# Substitution by substitution: a minibinder against an Hpt domain

A tyrosine stands out from one helix of the Hpt domain-containing protein of Cloacibacillus porcorum, offering a binder both a ring to lean on and a hydroxyl for hydrogen bonding. Here it meets an 86-residue minibinder with three helices.

Target sequence: MGNAPLFEKMLCKFLTDQSFSEARKSFESCEWQSFMRNVHTLKGLSGNLSINVIYNTASQIVSLLRANDLEGAKALFPSLEEEYGAVSKAIGLAAEAD

Starting binder: MSEEERRRERRRRAIRRLAKLAALARQLAAGPPSPEEEAELRRMIEEIGREFRAESDGDDADEAARNFVRFHHRFVDEVLERWRSQ

Modelled complex:
């Protein structure tokens, strides 16, 4: 049924979205505007799926970057990496039937 | 009790909410729900939205929770319309 794919499409959107990988590349390249844009996109995707652990950390990073607290934002990125990895693994197992 | 354990529990709750959403989608795909089943699914969406809001700290967390609830109610509406047009 075409209606079930709408939710699965959102899960696939989260799993295939490049925002996290682009955020990591931007972090490594010190491209802070790109880093903020990609973390902000990840925040929105996480909110659409009620993934508060990613939403909260991404929101904190964006807020710190907007306040020009780069070191605070950098300090939180490892937490975002851990949370993204754990949640993406859990979602990947549920979405394996595509 | 530790901060690490609390962080792990929040993560588990987030994953449980995802599982509830997946179950909702499977139920809607399996056949047209009765009016009572529909109401139950919509209550679940609102409960998940309240749980998300209660555990979220972002400046726009209220808006994010409202968007979550609106989006998933629209999803239910679209699926029900599809069933009715069969």
């Amino acid at each position: 049924m075409g209606n079930a794919p709408l939710f699965e499409k959102m899960l696939c959107k989260f799993l295939t979205d490049q925002s996290f990988s682009e955020a990591r590349k931007s972090f490594e390249s010190c491209e802070w505007q790109s880093f903020m844009r990609n973390v902000h996109t990840l925040k929105g995707l996480s909110g659409n799926l009620s993934i508060n652990v990613i939403y909260n950390t991404a929101s904190q990073i964006v807020s710190l970057l907007r306040a020009n607290d780069l070191e605070g934002a950098k300090a939180l990125f490892p937490s975002l990496e851990e949370e993204y990895g754990a949640v993406s693994k859990a979602i990947g197992l549920a979405a394996e039937a595509d | 009790m530790s901060e690490e354990e609390r962080r792990r529990e929040r993560r588990r709750r987030a994953i449980r909410r995802l599982a509830k959403l997946a179950a909702l989608a499977r139920q809607l795909a399996a056949g047209p729900p009765s009016p009572e089943e529909e109401a139950e699914l919509r209550r679940m969406i609102e409960e998940i939205g309240r749980e998300f809001r209660a555990e979220s700290d972002g400046d726009d967390a209220d808006e994010a929770a409202r968007n979550f609830v609106r989006f998933h109610h629209r999803f239910v509406d679209e699926v029900l319309e599809r069933w009715r047009s069969q």

That tyrosine, target Y55, is surrounded by binder F52, S56, D60, A61 and A64. Nearby, target S50, N52 and N56 supply polar contacts, while target F7, L49, I51, A90 and I91 present a hydrophobic surface to the binder's first helix.

All structures and outcomes here come from computation, not laboratory measurement. Each variant is built on and compared with the template, the best design so far.

## D60I

Binder D60, in the loop before helix 3, forms a salt bridge with target K43 and a hydrogen bond with target Y55. Isoleucine here is expected to reduce affinity. The variant has no reliably modelled binding arrangement, but a hydrocarbon side chain can make neither polar interaction, which probably explains the loss.

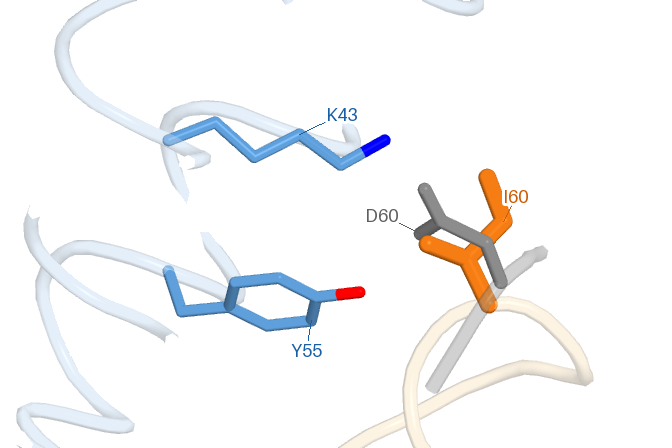
Binder D60I beside target K43 and Y55, with the old side chain in gray, the new one in orange and target residues in blue. Dashes in these pictures mark polar contacts in a single prediction; the discussion ignores those that don't recur across predictions.

## L18F and F52Y

On binder helix 1, L18 rests against target L49, I51 and I91; on helix 2, F52 lies across target G47, S50, N52 and Y55. Enlarging both is expected to reduce affinity. The new contacts are uncertain. Crowding is plausible, though either substitution could be responsible.

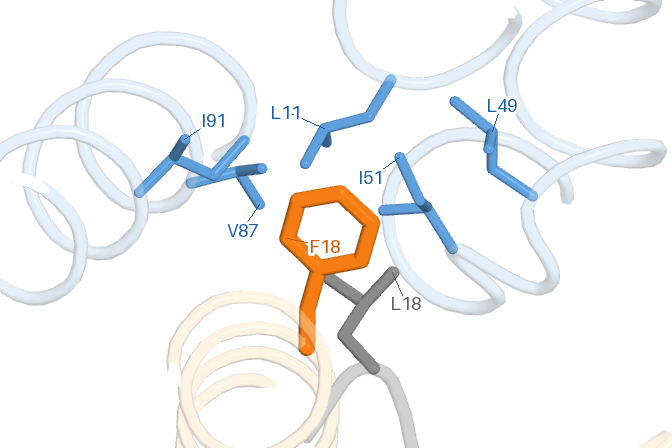
Binder L18F among target L11, L49, I51, V87 and I91.

## F52L and E55Y

This variant replaces binder F52, whose ring covers target G47, S50, N52 and Y55, along with binder E55, whose backbone hydrogen-bonds to target N52 and N56. The expected result is reduced affinity. No dependable complex emerges, so the cost of removing one ring cannot be separated from that of adding another.

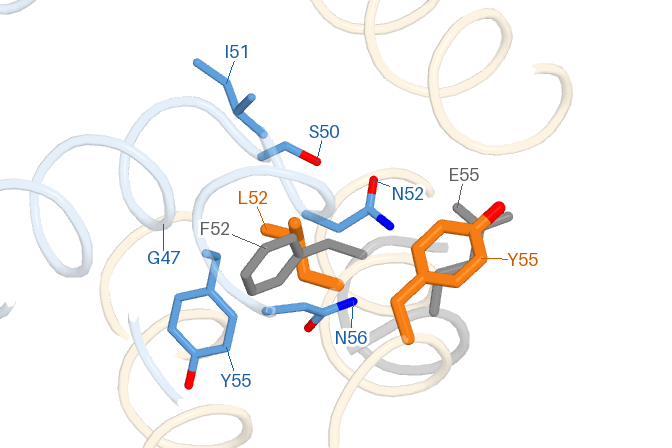
Binder F52L and E55Y laid onto the template's pose, with target G47, S50, I51, N52, Y55 and N56.

## H72A and V79Y

In binder helix 3, H72 hydrogen-bonds to the backbone of target N48, while V79 only grazes target N3. Together, these substitutions are expected to reduce affinity. The binder's placement becomes doubtful. Alanine cannot supply histidine's hydrogen bond, although the bulky tyrosine may also contribute.

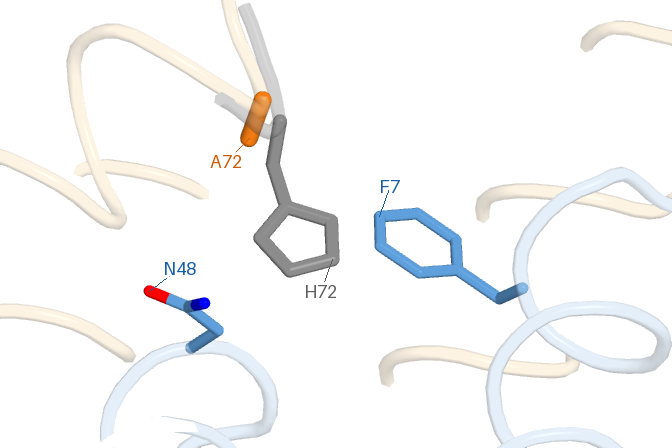
Binder H72A near target F7 and N48.

## I15T

Binder I15, in helix 1, sits against target A90. With threonine in its place, affinity is expected to fall. The model offers no trustworthy new contacts, but a smaller, more polar side chain is probably a poorer partner for alanine's methyl group.

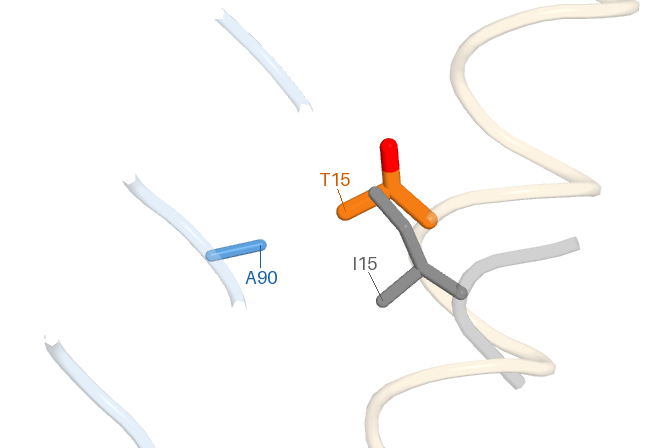
Binder I15T opposite target A90.

## R82E

Near the end of helix 3, binder R82 leans on target N3. Reversing its charge is expected to reduce affinity. The resulting geometry is uncertain, and the original contact, with an uncharged residue, does not readily explain the outcome.

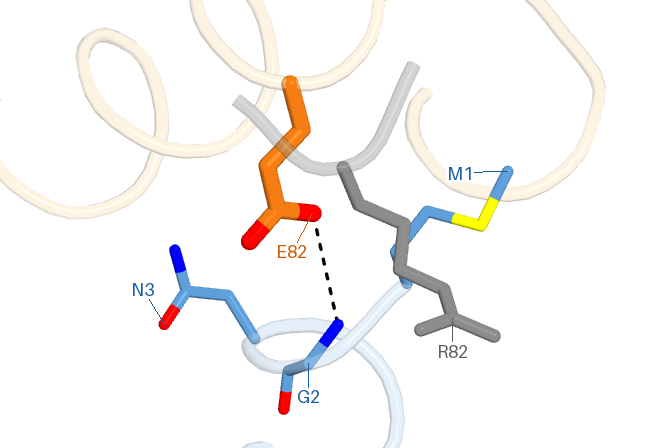
Binder R82E with target M1, G2 and N3.

## L18R and A61P

Binder L18 contacts the hydrophobic patch of target L49, I51 and I91, and the backbone of binder A61, at the start of helix 3, hydrogen-bonds to target Y55. A reduction in affinity is expected for this pair. Without a reliable complex, two explanations remain open: arginine brings charge to a nonpolar surface, and proline constrains the backbone and removes its amide hydrogen.

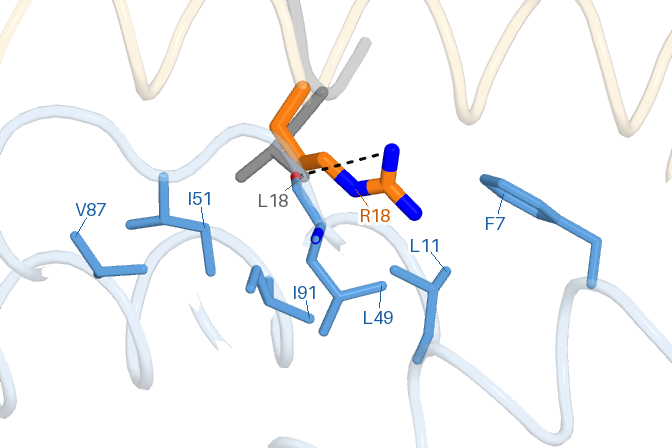
Binder L18R among target F7, L11, L49, I51, V87 and I91.

## A29E and F52Y

Binder A29, late in helix 1, brushes target A4, while binder F52 fits against target G47, S50, N52 and Y55. This combination is expected to reduce affinity, and its contacts cannot be assigned with confidence. Both variants containing F52Y fare poorly, suggesting that the added hydroxyl is unwelcome, but neither tests it alone.

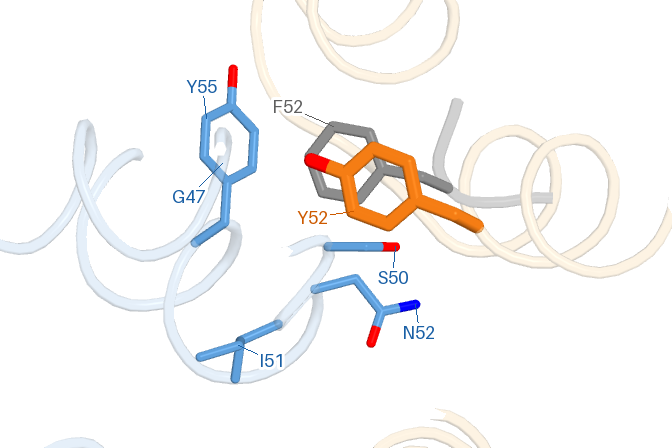
Binder F52Y against target G47, S50, I51, N52 and Y55.

## F52L

Here the only change is to binder F52, the ring over target G47, S50, N52 and Y55. Leucine is expected to reduce affinity. Although the variant's fit is unresolved, hydrophobicity alone appears insufficient: a flat ring may cover the surface beside a glycine better than a branched chain can.

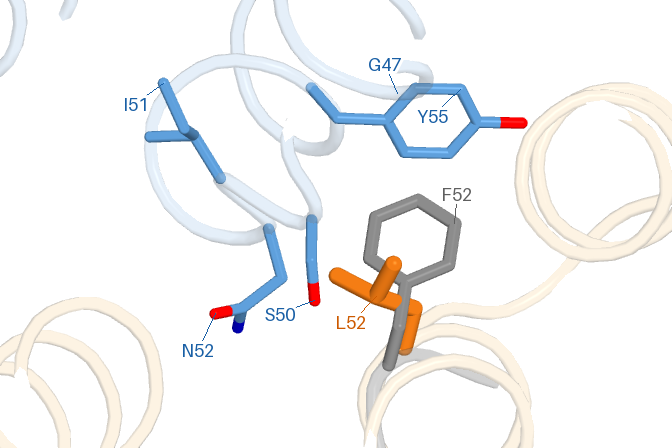
Binder F52L laid onto the template's pose, with target G47, S50, I51, N52 and Y55.

## R10Q and E55D

Binder R10, in helix 1, makes only glancing contact with target N52 and V53. Binder E55 touches target N52 and hydrogen-bonds through its backbone to target N52 and N56. The pair is expected to enhance affinity greatly.

Binder Q10 now hydrogen-bonds to target N52, D55 preserves the glutamate's contacts, and binder A14 settles against target I51. Shorter side chains may let the helices seat more snugly, though neither substitution can take sole credit. Both enter the template.

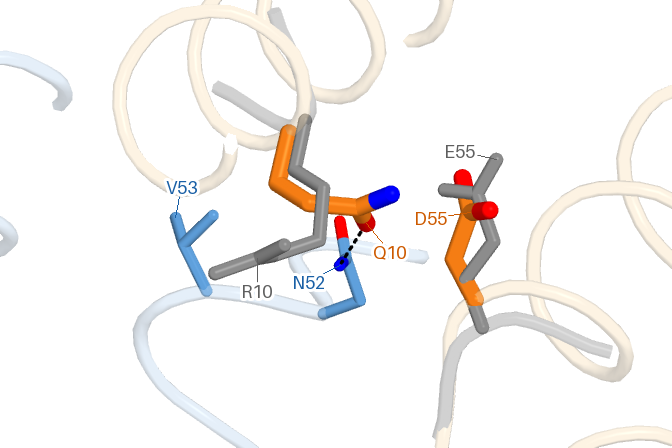
Binder E55D and R10Q with target N52 and V53.

## R11N and V79L

In the new template, binder R11 on helix 1 forms salt bridges with target E82 and E83 and rests on target A86. Binder V79 scarcely reaches target N3. Changing both is expected to reduce affinity sharply.

Binder N11 touches target V53 instead, L79 finds no lasting partner, and binder Q10 loses its hydrogen bond to target N52. The missing salt bridges are the likeliest cause, since asparagine is short and neutral, but the substitutions are not tested separately.

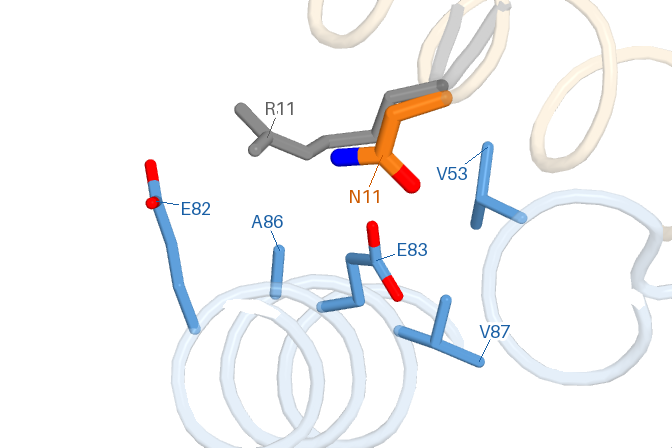
Binder R11N with target V53, E82, E83, A86 and V87.

## Q10N and D60F

Binder Q10 hydrogen-bonds to target N52, and binder D60 engages target K43 and Y55. A large reduction in affinity is expected, with no convincing bound arrangement. Asparagine may fall short of its partner, while phenylalanine, like isoleucine earlier, cannot replace the carboxylate's polar interactions.

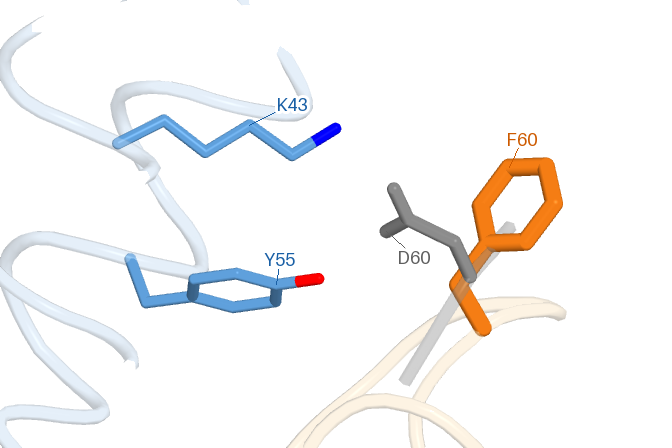
Binder D60F beside target K43 and Y55.

## S56T

Binder S56 lies in the loop after helix 2, against target Y55. Threonine is expected to enhance affinity. It keeps that contact, and farther away binder R82 regains contact with target N3. The extra methyl group plausibly improves the fit against the tyrosine. S56T is carried forward.

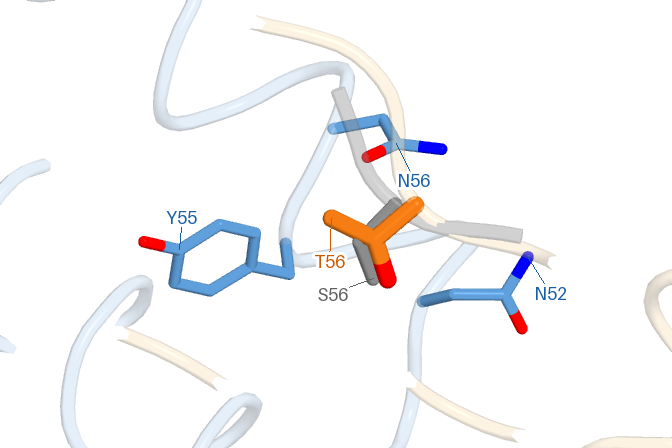
Binder S56T with target N52, Y55 and N56.

## I48V

Binder I48, in helix 2, only skims target S50. Trimming it to valine is expected to reduce affinity. The marginal contact persists, so the interface offers no clear explanation; the lost carbon may matter to packing within the binder.

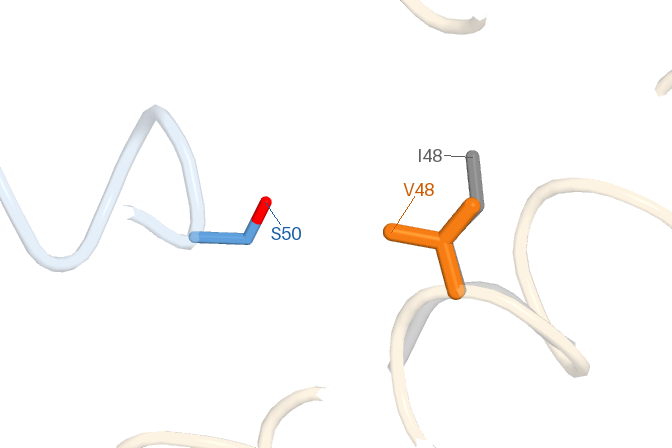
Binder I48V near target S50.

## L18V and T56L

Binder L18 meets target L49, I51 and I91, while binder T56 meets target Y55. These substitutions are jointly expected to enhance affinity.

Binder V18 retains target I51 and I91 but gives up L49, and binder L56 reaches both target N52 and Y55. Binder D60 also presses against that tyrosine, although binder D55 loses its backbone hydrogen bond to target N52. Fuller packing around the tyrosine may outweigh the losses, but each substitution's share is unknown. Both join the template.

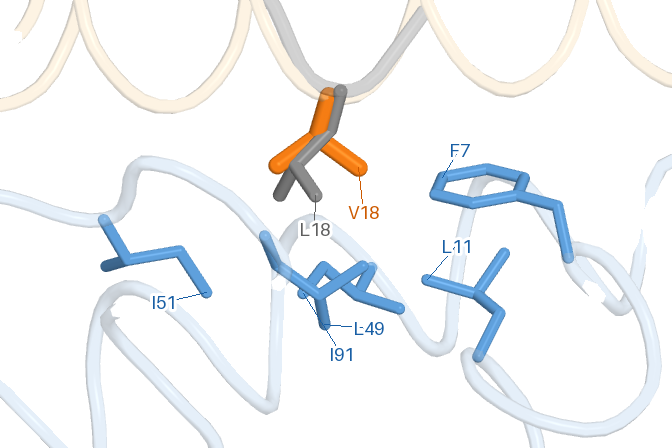
Binder L18V among target F7, L11, L49, I51 and I91.

## I15L

Binder I15 still rests on target A90. Exchanging it for leucine is expected to leave affinity about the same. Leucine makes the same contact, suggesting that size and nonpolar character matter more here than branching. The template keeps isoleucine.

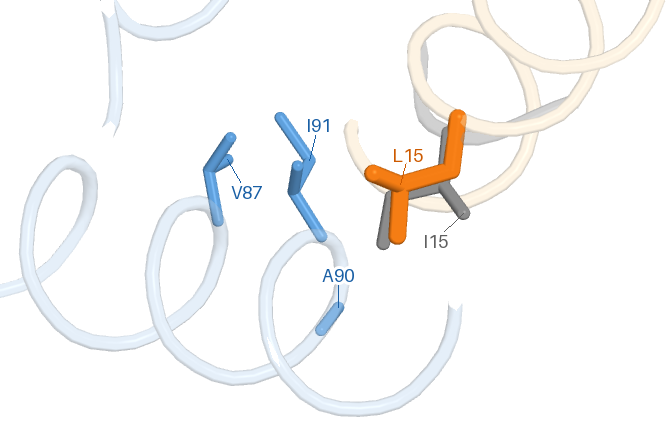
Binder I15L with target V87, A90 and I91.

## I15R

Arginine now replaces binder I15 opposite target A90. Affinity is expected to drop steeply. The arginine holds no stable target contact, and binder D60 loses its packing against target Y55, though binder R82 gains a hydrogen bond to target N3. As with threonine, a polar side chain seems poorly matched to this nonpolar spot.

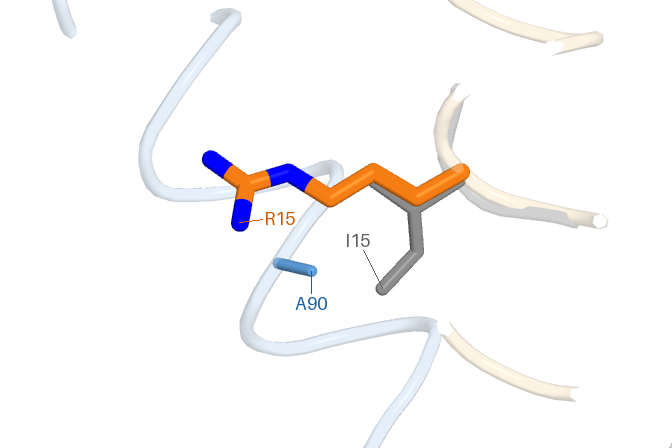
Binder I15R opposite target A90.

## Q10R and H72A

Binder Q10 hydrogen-bonds to target N52, while binder H72 touches target F7 and hydrogen-bonds to the backbone of target N48. The two substitutions are expected to reduce affinity.

Binder R10 merely grazes target N52, V53 and N56, A72 has no persistent partner, and binder R82 comes close to the similarly charged target K9. The lost hydrogen bonds probably contribute, in unknown proportions.

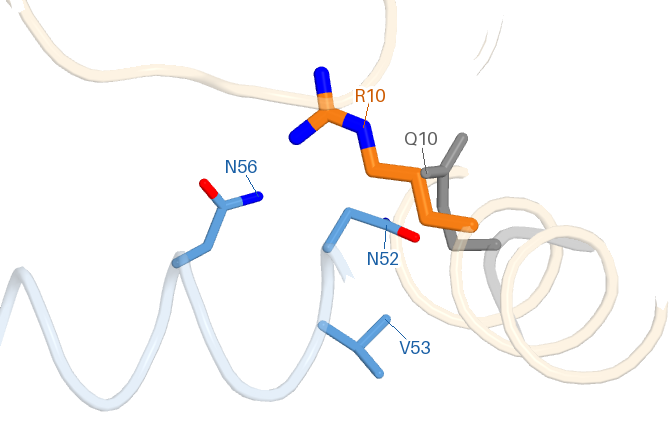
Binder Q10R with target N52, V53 and N56.

## L80I

Binder L80, in helix 3, has no sustained contact with the target. Isoleucine is expected to make little difference to affinity. It too stays clear of the target, as might be anticipated for a conservative change outside the interface, and it is not retained.

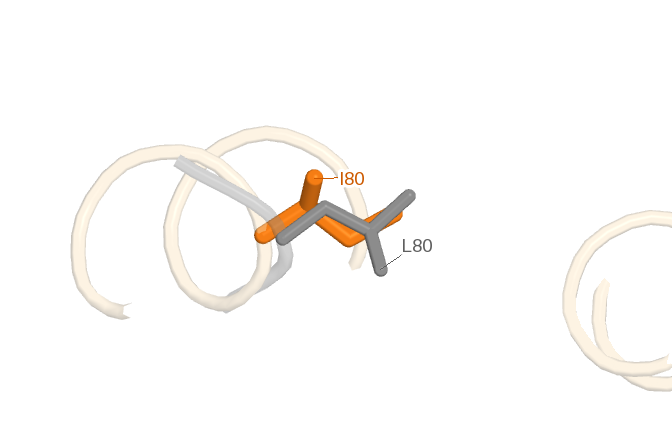
Binder L80I, with no target residue near enough to be drawn.

## The resulting design

The best design is the L18V and T56L variant, which differs from the start by R10Q, L18V, E55D and S56L. Together these substitutions are expected to enhance affinity greatly, and the interface is modelled with confidence.

Final binder: MSEEERRREQRRRAIRRVAKLAALARQLAAGPPSPEEEAELRRMIEEIGREFRADLDGDDADEAARNFVRFHHRFVDEVLERWRSQ

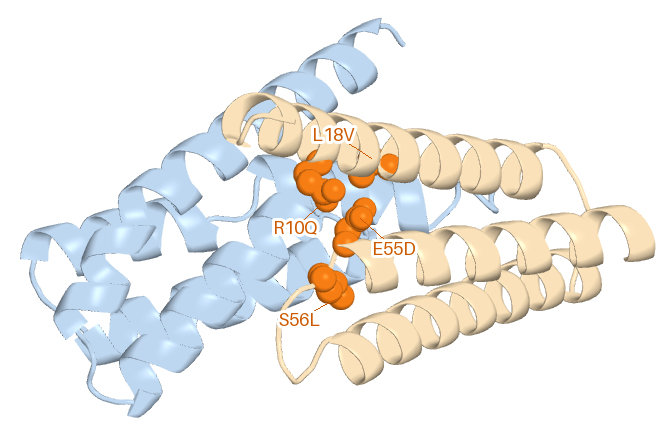
The whole final complex, with the target in pale blue, the binder in pale orange and side chains that differ from the start as orange spheres.

## What this target wants from a binder

The predictions favor enclosing target Y55 with phenylalanine at binder position 52, aspartate at 60 to pair with target K43, and a side chain with more nonpolar surface than serine at 56. Around target N52, they favor binder Q10 and D55, supported as a pair.

Along helix 1, binder R11 suits the acidic target E82 and E83, position 15 accepts isoleucine or leucine, and valine works at 18 when accompanied by L56. Binder R17 hydrogen-bonds to target S50 and N52, while binder L21, A22, A25, H72 and F75 surround target F7, and binder F68 and F71 cover target N48. Of these supporting residues, only H72 is varied, and never alone.

The predictions argue against polar or charged residues at binder position 15, leucine at 52, a hydrophobic replacement for D60, and probably the removal of R11's charge. They also disfavor I48V and R82E, a reminder that a residue with little target contact is not necessarily free to change.